Student: A phenylalanine in a loop of the target stands out as the most distinctive residue of this site: four different binder residues lean on it. The target is an anti-sigma-factor antagonist from Actinobacillus delphinicola, possibly only one domain of it, and the binder is a 66-residue minibinder.
Target sequence: MQPSHPLCWDVITQDGNTHIYLNGELSRNTLMPLWDIYKKVEKEFFPPNPHIVWHFDKIVQLDSAGFALLCDFLHAGEQRGTQQIATCSPQFLTLADLFGLTSWMKGFLPATT
Starting binder sequence: GRSPKEIAKAYIEEIKIYYEEPGDELALYLALKAARYADEDVKKEFYKLLEENGLTEVYEETMKKN

Folding the sequences together gives this model.
């Protein structure tokens, strides 16, 4: 089955920051190829001593499995450097609250949500 | 808010969903791993509920494989 919004991502380095954009569907149906690529090209996501700026607002469909994958990315980013979530959707925030993860994410979450 | 036990129950229900479906092994792993980022009181309740629901072995095998 093919999703109507395939998952895509872009990594852009600008002004010393690594910007990671995710868009489309991030769910149990779409996450396997991203997980596979992440494992193989982790260095592309996380260069030495990075500051990562995550952009989640274009994820148009997010389920709990996709959310959990993002948590794993945030954990990995936390271990390698500093990070922030510049944008996210109400779906992301709802899942973070449901699973009791907002206190862990407090330093990463956008200040204006 | 929601109590640590109520939060832990949400994790348990997600695990039950993913455990029943063949091919959802990565989703199961990620759901189990996400609970480890929660506050300590939530984690304590989560581990209790794993045992109460007979899921401790599923947890251990899944984390070992990944």
């Amino acid at each position: 089955m093919q999703p109507s919004h395939p998952l895509c991502w872009d990594v852009i380095t600008q002004d010393g920051n690594t910007h990671i954009y995710l868009n489309g569907e991030l769910s149990r149906n779409t996450l396997m190829p991203l997980w596979d690529i992440y494992k193989k090209v982790e260095k592309e996501f996380f260069p030495p001593n990075p500051h990562i700026v995550w952009h989640f607002d274009k994820i148009v469909q997010l389920d709990s499995a996709g959310f959990a994958l993002l948590c794993d990315f945030l954990h990995a980013g936390e271990q390698r450097g500093t990070q922030q979530i510049a944008t996210c959707s109400p779906q992301f925030l709802t899942l973070a609250d449901l699973f009791g993860l907002t206190s862990w994410m407090k330093g990463f979450l956008p200040a204006t949500t | 808010g929601r109590s640590p036990k109520e939060i832990a129950k949400a994790y348990i229900e997600e695990i039950k969903i993913y455990y029943e479906e063949p091919g959802d092994e990565l989703a199961l792993y990620l759901a189990l791993k996400a609970a480890r980022y929660a506050d300590e009181d939530v984690k304590k309740e989560f581990y209790k509920l794993l045992e109460e629901n007979g899921l401790t072995e599923v947890y251990e095998e899944t984390m070992k494989k990944n």
Which residues meet that phenylalanine, and what surrounds it?

Tutor: It is the target's Phe99. In the model, Ile7, Ala10, Tyr11 and Glu14 on the binder's first helix all pack against it. Further along that helix, Tyr18 reaches the target's Arg28, Ser64 and Ala65. The binder's second helix covers another patch: Leu26 sits against Leu31, Met32 and Trp35, Leu30 against Ala68 and Leu69, Lys33 pairs with Asp72, and Tyr37 lies among Cys71, His75 and Trp104. The structures and the outcomes here are all computed, not measured, so whether any of these designs binds is unknown. Each edit is made on the current lead, and replaces it only if it ranks better.

Student: Start with alanine 34 to proline, on the binder's second helix. How does that mutant do?

Tutor: It is predicted to weaken binding, so the starting design stays the current lead. Ala34 only grazes the target's Ala68 and Leu101, while Pro34 makes fuller contact with Ala68 and Cys71. Elsewhere, Leu26 loses its packing on Leu31 and Leu30 loses Ala68. Proline has no backbone N–H to give to a helix, so a disturbed helix is a likely reason, though an inferred one.

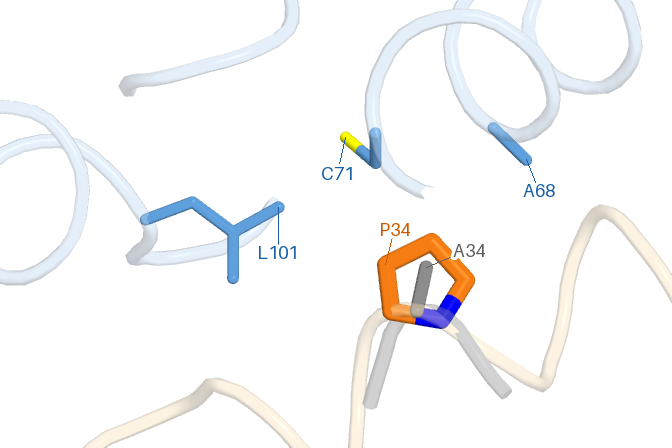
Alanine 34 to proline on the binder, old side chain gray and new one orange, beside the target's Ala68, Cys71 and Leu101 in blue. In every panel, a dashed line is a polar contact in that particular model; only those that persist from model to model count as bonds in the text.

Student: Next, alanine 38 to phenylalanine, in the loop just after the second helix.

Tutor: This edit is predicted to be strongly damaging; the mutant ranks far worse and is dropped. Ala38 has only light contact with the target's Gly100 and Leu101. Phe38 packs on Phe99 and Leu101, yet Ala10 loses its hold on Leu98 and Phe99, and Arg2 loses a hydrogen bond to the backbone of Asp97. The large ring probably crowds out contacts that the first helix and the loop before it were making.

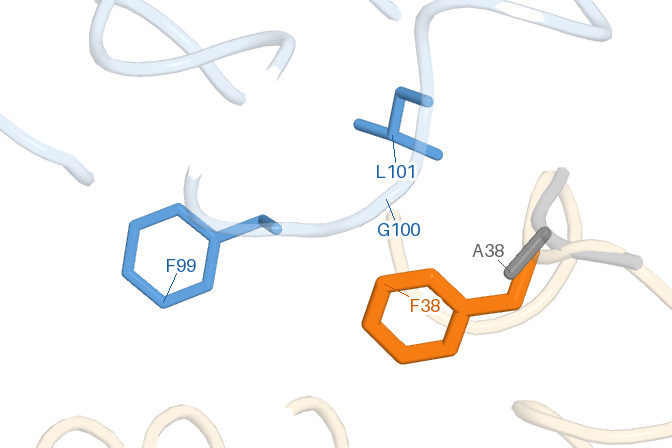
Alanine 38 to phenylalanine on the binder, near the target's Phe99, Gly100 and Leu101.

Student: What about leucine 30 to alanine, in the middle of the second helix?

Tutor: The mutant ranks worse, and the lead is unchanged. Leu30 packs on the target's Ala68 and Leu69; Ala30 merely skims the same two residues. A shorter side chain leaves less nonpolar surface to bury, which would fit the predicted loss.

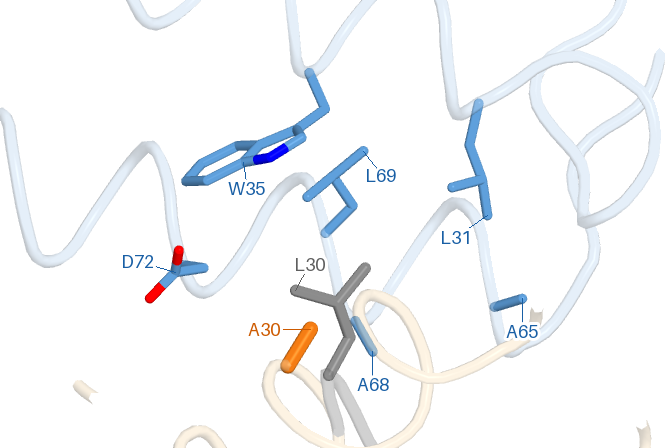
Leucine 30 to alanine on the binder, facing the target's Leu31, Trp35, Ala65, Ala68, Leu69 and Asp72.

Student: And leucine 30 to asparagine, which is polar but bigger than alanine?

Tutor: That too is predicted to be damaging, so leucine stays. Asn30 comes near Trp35, Ala65, Ala68, Leu69 and Asp72 but makes only slight contact with each, and no hydrogen bond appears. Placing a polar amide among mostly nonpolar neighbors without a partner is a plausible cost.

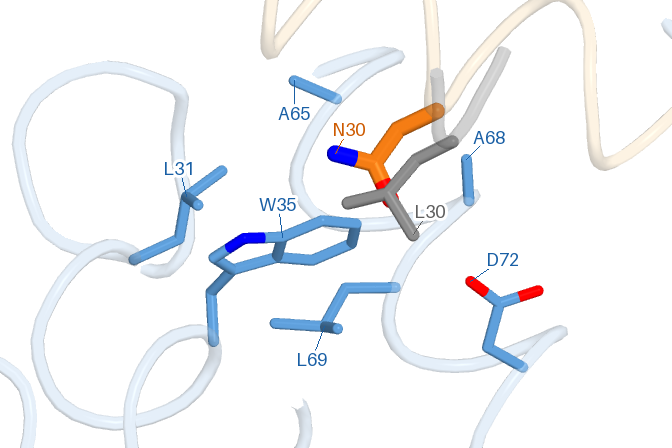
Leucine 30 to asparagine on the binder, facing the target's Leu31, Trp35, Ala65, Ala68, Leu69 and Asp72.

Student: Then leucine 30 to phenylalanine, which is nonpolar and larger.

Tutor: Binding is again predicted to weaken, and the current lead holds. Phe30 packs on Leu31, Trp35, Ala65 and Leu69, a wider set than leucine had, but the packing on Ala68 is gone. The contact list alone would not have foretold this result. Perhaps the ring is simply too bulky for the space leucine fills.

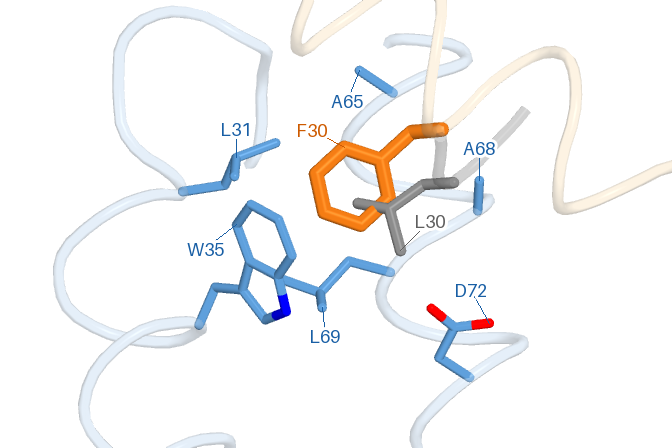
Leucine 30 to phenylalanine on the binder, facing the target's Leu31, Trp35, Ala65, Ala68, Leu69 and Asp72.

Student: Move to tyrosine 37 to phenylalanine, near the end of the second helix. It removes one hydroxyl.

Tutor: This edit is predicted to be advantageous, and the mutant becomes the current lead. Tyr37 packs on the target's Cys71, His75 and Trp104 and hydrogen-bonds to Asp72. Phe37 keeps all the packing and gives up the hydrogen bond. The likely reading is that this bond was not worth much here, perhaps because Lys33 already pairs with Asp72.

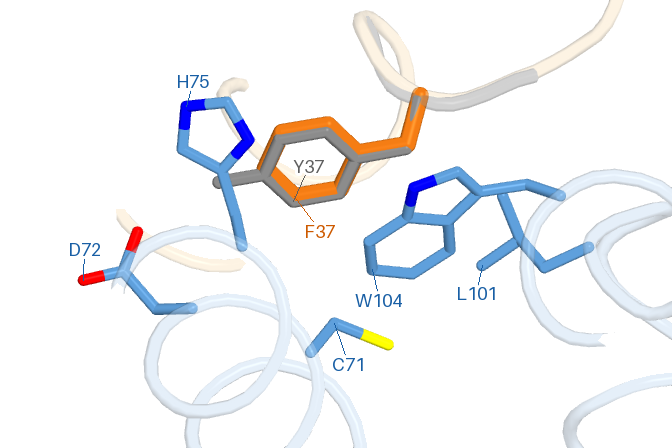
Tyrosine 37 to phenylalanine on the binder, among the target's Cys71, Asp72, His75, Leu101 and Trp104.

Student: From that lead, phenylalanine 37 to leucine swaps the ring for a smaller nonpolar chain.

Tutor: The mutant ranks better again and is carried forward. Leu37 keeps His75 and Trp104 but gives up packing on Cys71. There are losses elsewhere as well: Tyr18 no longer hydrogen-bonds to Ser64 or packs on Ala65, and Lys33 no longer packs on Asp72. The contacts therefore don't explain the predicted gain. They show only that the site accepts a nonpolar chain without a ring.

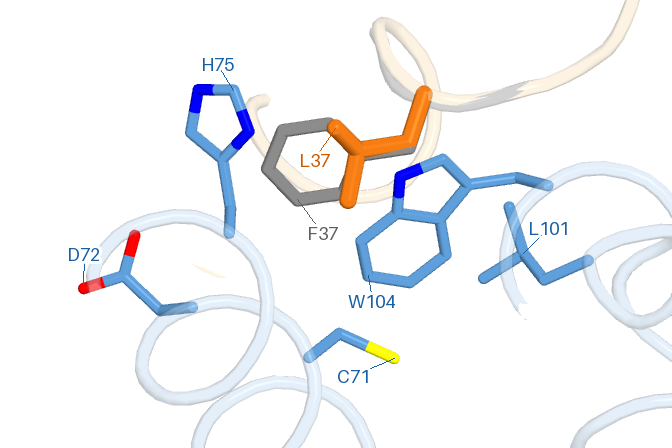
Phenylalanine 37 to leucine on the binder, among the target's Cys71, Asp72, His75, Leu101 and Trp104.

Student: Back at position 30, leucine to isoleucine keeps the size and only moves the branch.

Tutor: Even so, it is predicted to weaken binding, and the lead with Leu30 and Leu37 remains. In that lead, Leu30 packs on Trp35, Ala68, Leu69 and Asp72; Ile30 keeps the first three and drops Asp72. Three contacts appear elsewhere: Tyr18 to Ser64, Ala34 to Ala68 and Leu37 to Cys71. They don't rescue the ranking, which suggests that the shape of the side chain matters here as well as its oiliness.

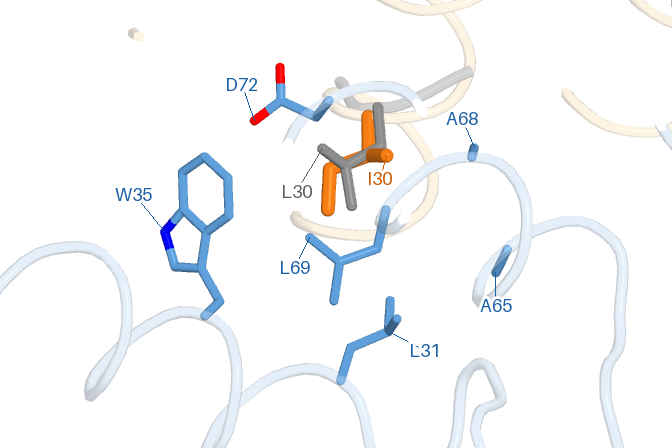
Leucine 30 to isoleucine on the binder, facing the target's Leu31, Trp35, Ala65, Ala68, Leu69 and Asp72.

Student: Now the first helix: isoleucine 7 to glutamate, next to the distinctive phenylalanine.

Tutor: The edit is predicted to be damaging, and Ile7 is kept. Both side chains pack on the target's Phe99 and Gly100, so the contact survives while its character changes. Arg2 also trades its hydrogen bonds to the backbone of Asp97 and Leu98 for a salt bridge with Asp97. A charged group is probably a poorer neighbor for the aromatic Phe99 than a nonpolar one.

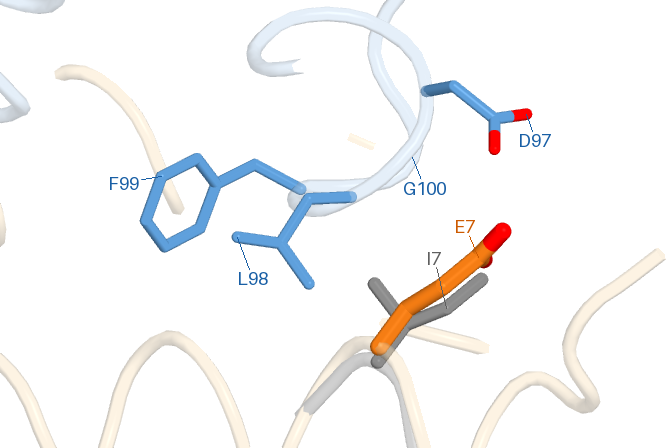
Isoleucine 7 to glutamate on the binder, near the target's Asp97, Leu98, Phe99 and Gly100.

Student: Alanine 31 to valine, beside Leu30 on the second helix?

Tutor: This mutant is predicted to strengthen binding and becomes the current lead. Ala31 just brushes the target's Ala68; Val31 touches Ser64, Ala65 and Ala68, all lightly. Alongside it, Tyr18 hydrogen-bonds to Ser64 and packs on Ala65, and Leu30 packs on Leu31. A little more nonpolar bulk against small target residues may be what helps.

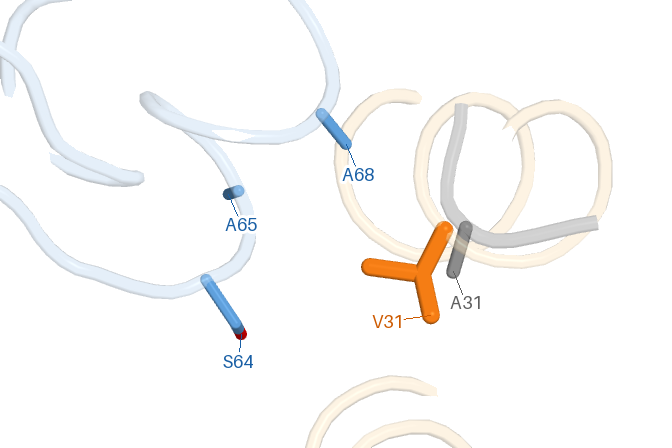
Alanine 31 to valine on the binder, over the target's Ser64, Ala65 and Ala68.

Student: Position 38 again, with alanine to methionine, a long and flexible chain.

Tutor: It ranks about level with the current lead, so it is tolerated but not adopted. Met38 adds a faint touch on Phe99 to those on Gly100 and Leu101. Arg2 gives up its hydrogen bonds to the backbone of Asp97 and Leu98 and forms a salt bridge with Asp97 instead. Gains and losses may roughly cancel.

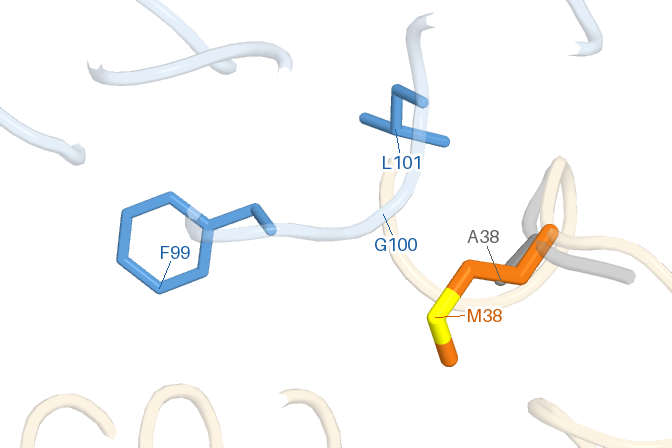
Alanine 38 to methionine on the binder, near the target's Phe99, Gly100 and Leu101.

Student: Leucine 37 to alanine would test how much side chain that position needs.

Tutor: The mutant ranks worse, and Leu37 stays. In the lead, Leu37 packs on the target's Cys71, His75 and Trp104; Ala37 holds only Trp104. Lys33 does gain packing on Asp72. The short chain most likely leaves part of this patch uncovered.

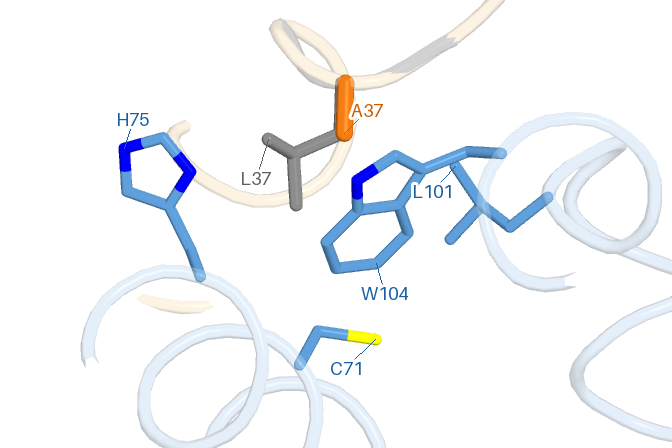
Leucine 37 to alanine on the binder, among the target's Cys71, His75, Leu101 and Trp104.

Student: Glutamate 21 to asparagine, in the loop between the two helices, takes away a negative charge.

Tutor: The prediction barely moves, so the edit is tolerated and the lead is unchanged. Either side chain makes only marginal contact with the target's Arg28. A negative charge could in principle favor arginine, but with so little contact at this point, it seems to count for little.

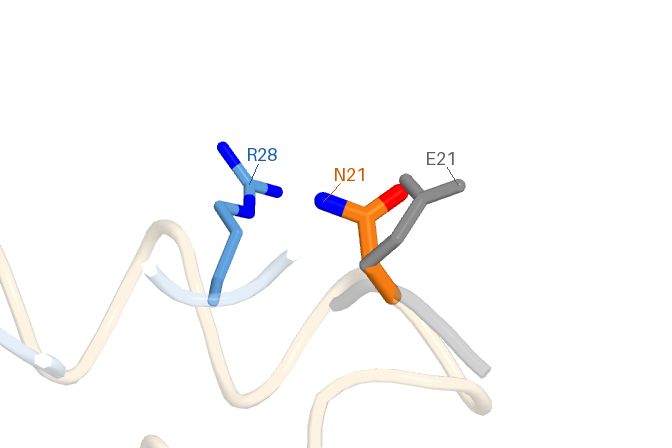
Glutamate 21 to asparagine on the binder, near the target's Arg28.

Student: Now that Val31 is in place, what does leucine 37 to phenylalanine do?

Tutor: It is predicted to be neutral, and leucine is retained. Phe37 packs on the same Cys71, His75 and Trp104, and Lys33 gains packing on Asp72. Leucine ranked better than phenylalanine before Val31 arrived, but that advantage doesn't show in this lead. Any preference between the two is therefore uncertain.

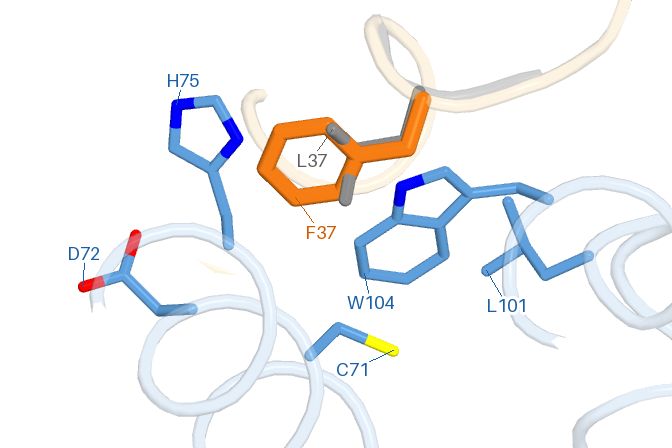
Leucine 37 to phenylalanine on the binder, among the target's Cys71, Asp72, His75, Leu101 and Trp104.

Student: Leucine 37 to glutamine puts a polar chain in the same place.

Tutor: This one is also tolerated, ranking on a par with the lead, which stays. Gln37 packs on His75 and Trp104 and hydrogen-bonds to both, but loses Cys71. Away from the edit, Leu30 loses Leu31, Ala34 loses Ala68, and Lys33 gains packing on Asp72. The new hydrogen bonds may repay the lost nonpolar contact.

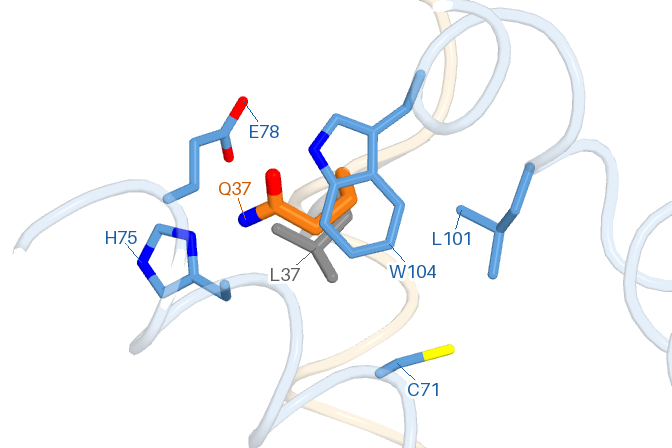
Leucine 37 to glutamine on the binder, among the target's Cys71, His75, Glu78, Leu101 and Trp104.

Student: And leucine 37 to isoleucine?

Tutor: No real change is predicted, so the lead stands. Ile37 keeps Cys71, His75 and Trp104 and adds Leu101, while Asp39 loses its hydrogen bond to Ser103 and Lys33 gains packing on Asp72. A nonpolar chain of equal size seems to serve equally well here, unlike at position 30.

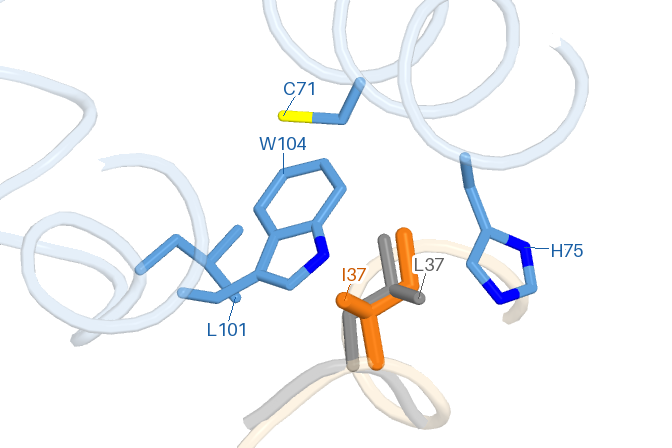
Leucine 37 to isoleucine on the binder, among the target's Cys71, His75, Leu101 and Trp104.

Student: Aspartate 24 to leucine, just ahead of the second helix, removes a salt bridge partner.

Tutor: Yet the mutant ranks about the same, and Asp24 is kept. Asp24 forms a salt bridge with the target's Arg28; Leu24 packs on that arginine instead, and Tyr18 gains a hydrogen bond to it. These new contacts may make up for the lost charge pairing.

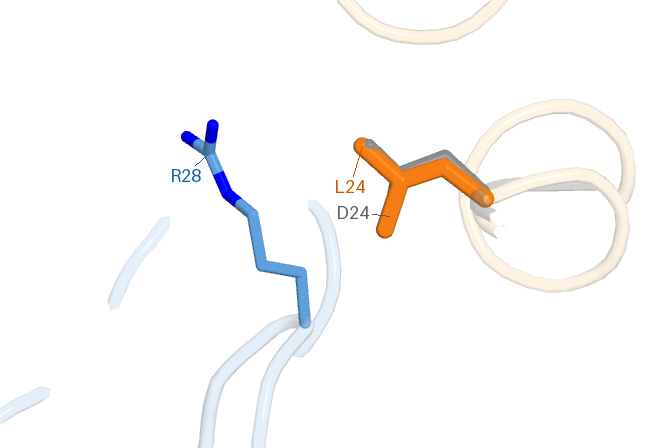
Aspartate 24 to leucine on the binder, beside the target's Arg28.

Student: Alanine 38 to leucine, a branched chain in the loop after the second helix?

Tutor: It is tolerated, with no clear shift in predicted binding, and the lead is kept. Leu38 packs on Gly100 and Leu101, where alanine only grazes them. Arg2 gains a salt bridge with Asp97 but loses its hydrogen bond to the backbone of Leu98, and Lys33 gains packing on Asp72. The extra contact seems to buy nothing overall.

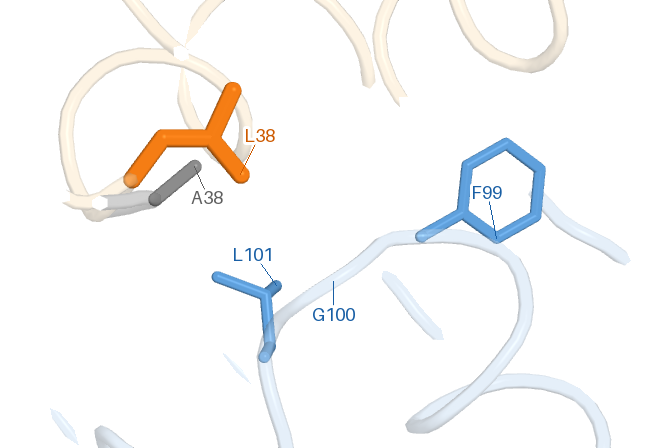
Alanine 38 to leucine on the binder, near the target's Phe99, Gly100 and Leu101.

Student: Which design comes out on top, and how does it differ from the start?

Tutor: The overall best is the lead set by alanine 31 to valine. It differs from the start at two positions, with Val31 for alanine and Leu37 for tyrosine, and it is predicted to bind far better than the start.
Final binder sequence: GRSPKEIAKAYIEEIKIYYEEPGDELALYLVLKAARLADEDVKKEFYKLLEENGLTEVYEETMKKN

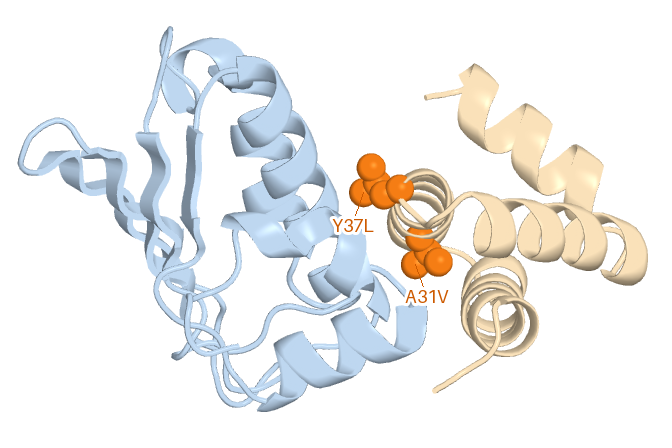
The whole final complex, target pale blue and binder pale orange, with the side chains that differ from the start as orange spheres.

Student: So what does this target want from a binder?

Tutor: The predictions favor a nonpolar first helix against Phe99, with Ile7 kept free of charge; glutamate is the only alternative tried there. On the second helix, position 30 is the strictest: leucine, over Trp35, Ala68 and Leu69, outranks alanine, asparagine, phenylalanine and isoleucine. Position 31 favors valine over alanine beside Ser64, Ala65 and Ala68.

Position 37 needs reach more than one exact chemistry. Leucine, isoleucine, phenylalanine and glutamine rank alike in the final lead, alanine falls short, and the original tyrosine ranked below phenylalanine in the starting design. Position 38 accepts alanine, methionine or leucine, but phenylalanine is best avoided, as is proline at position 34. Near Arg28, positions 21 and 24 look forgiving, since losing a negative charge at either one changes little. Arg2, Tyr11, Glu14, Tyr18, Leu26 and Lys33 also carry modelled contacts, but no edit tests them, so keeping them is the cautious choice rather than a demonstrated need.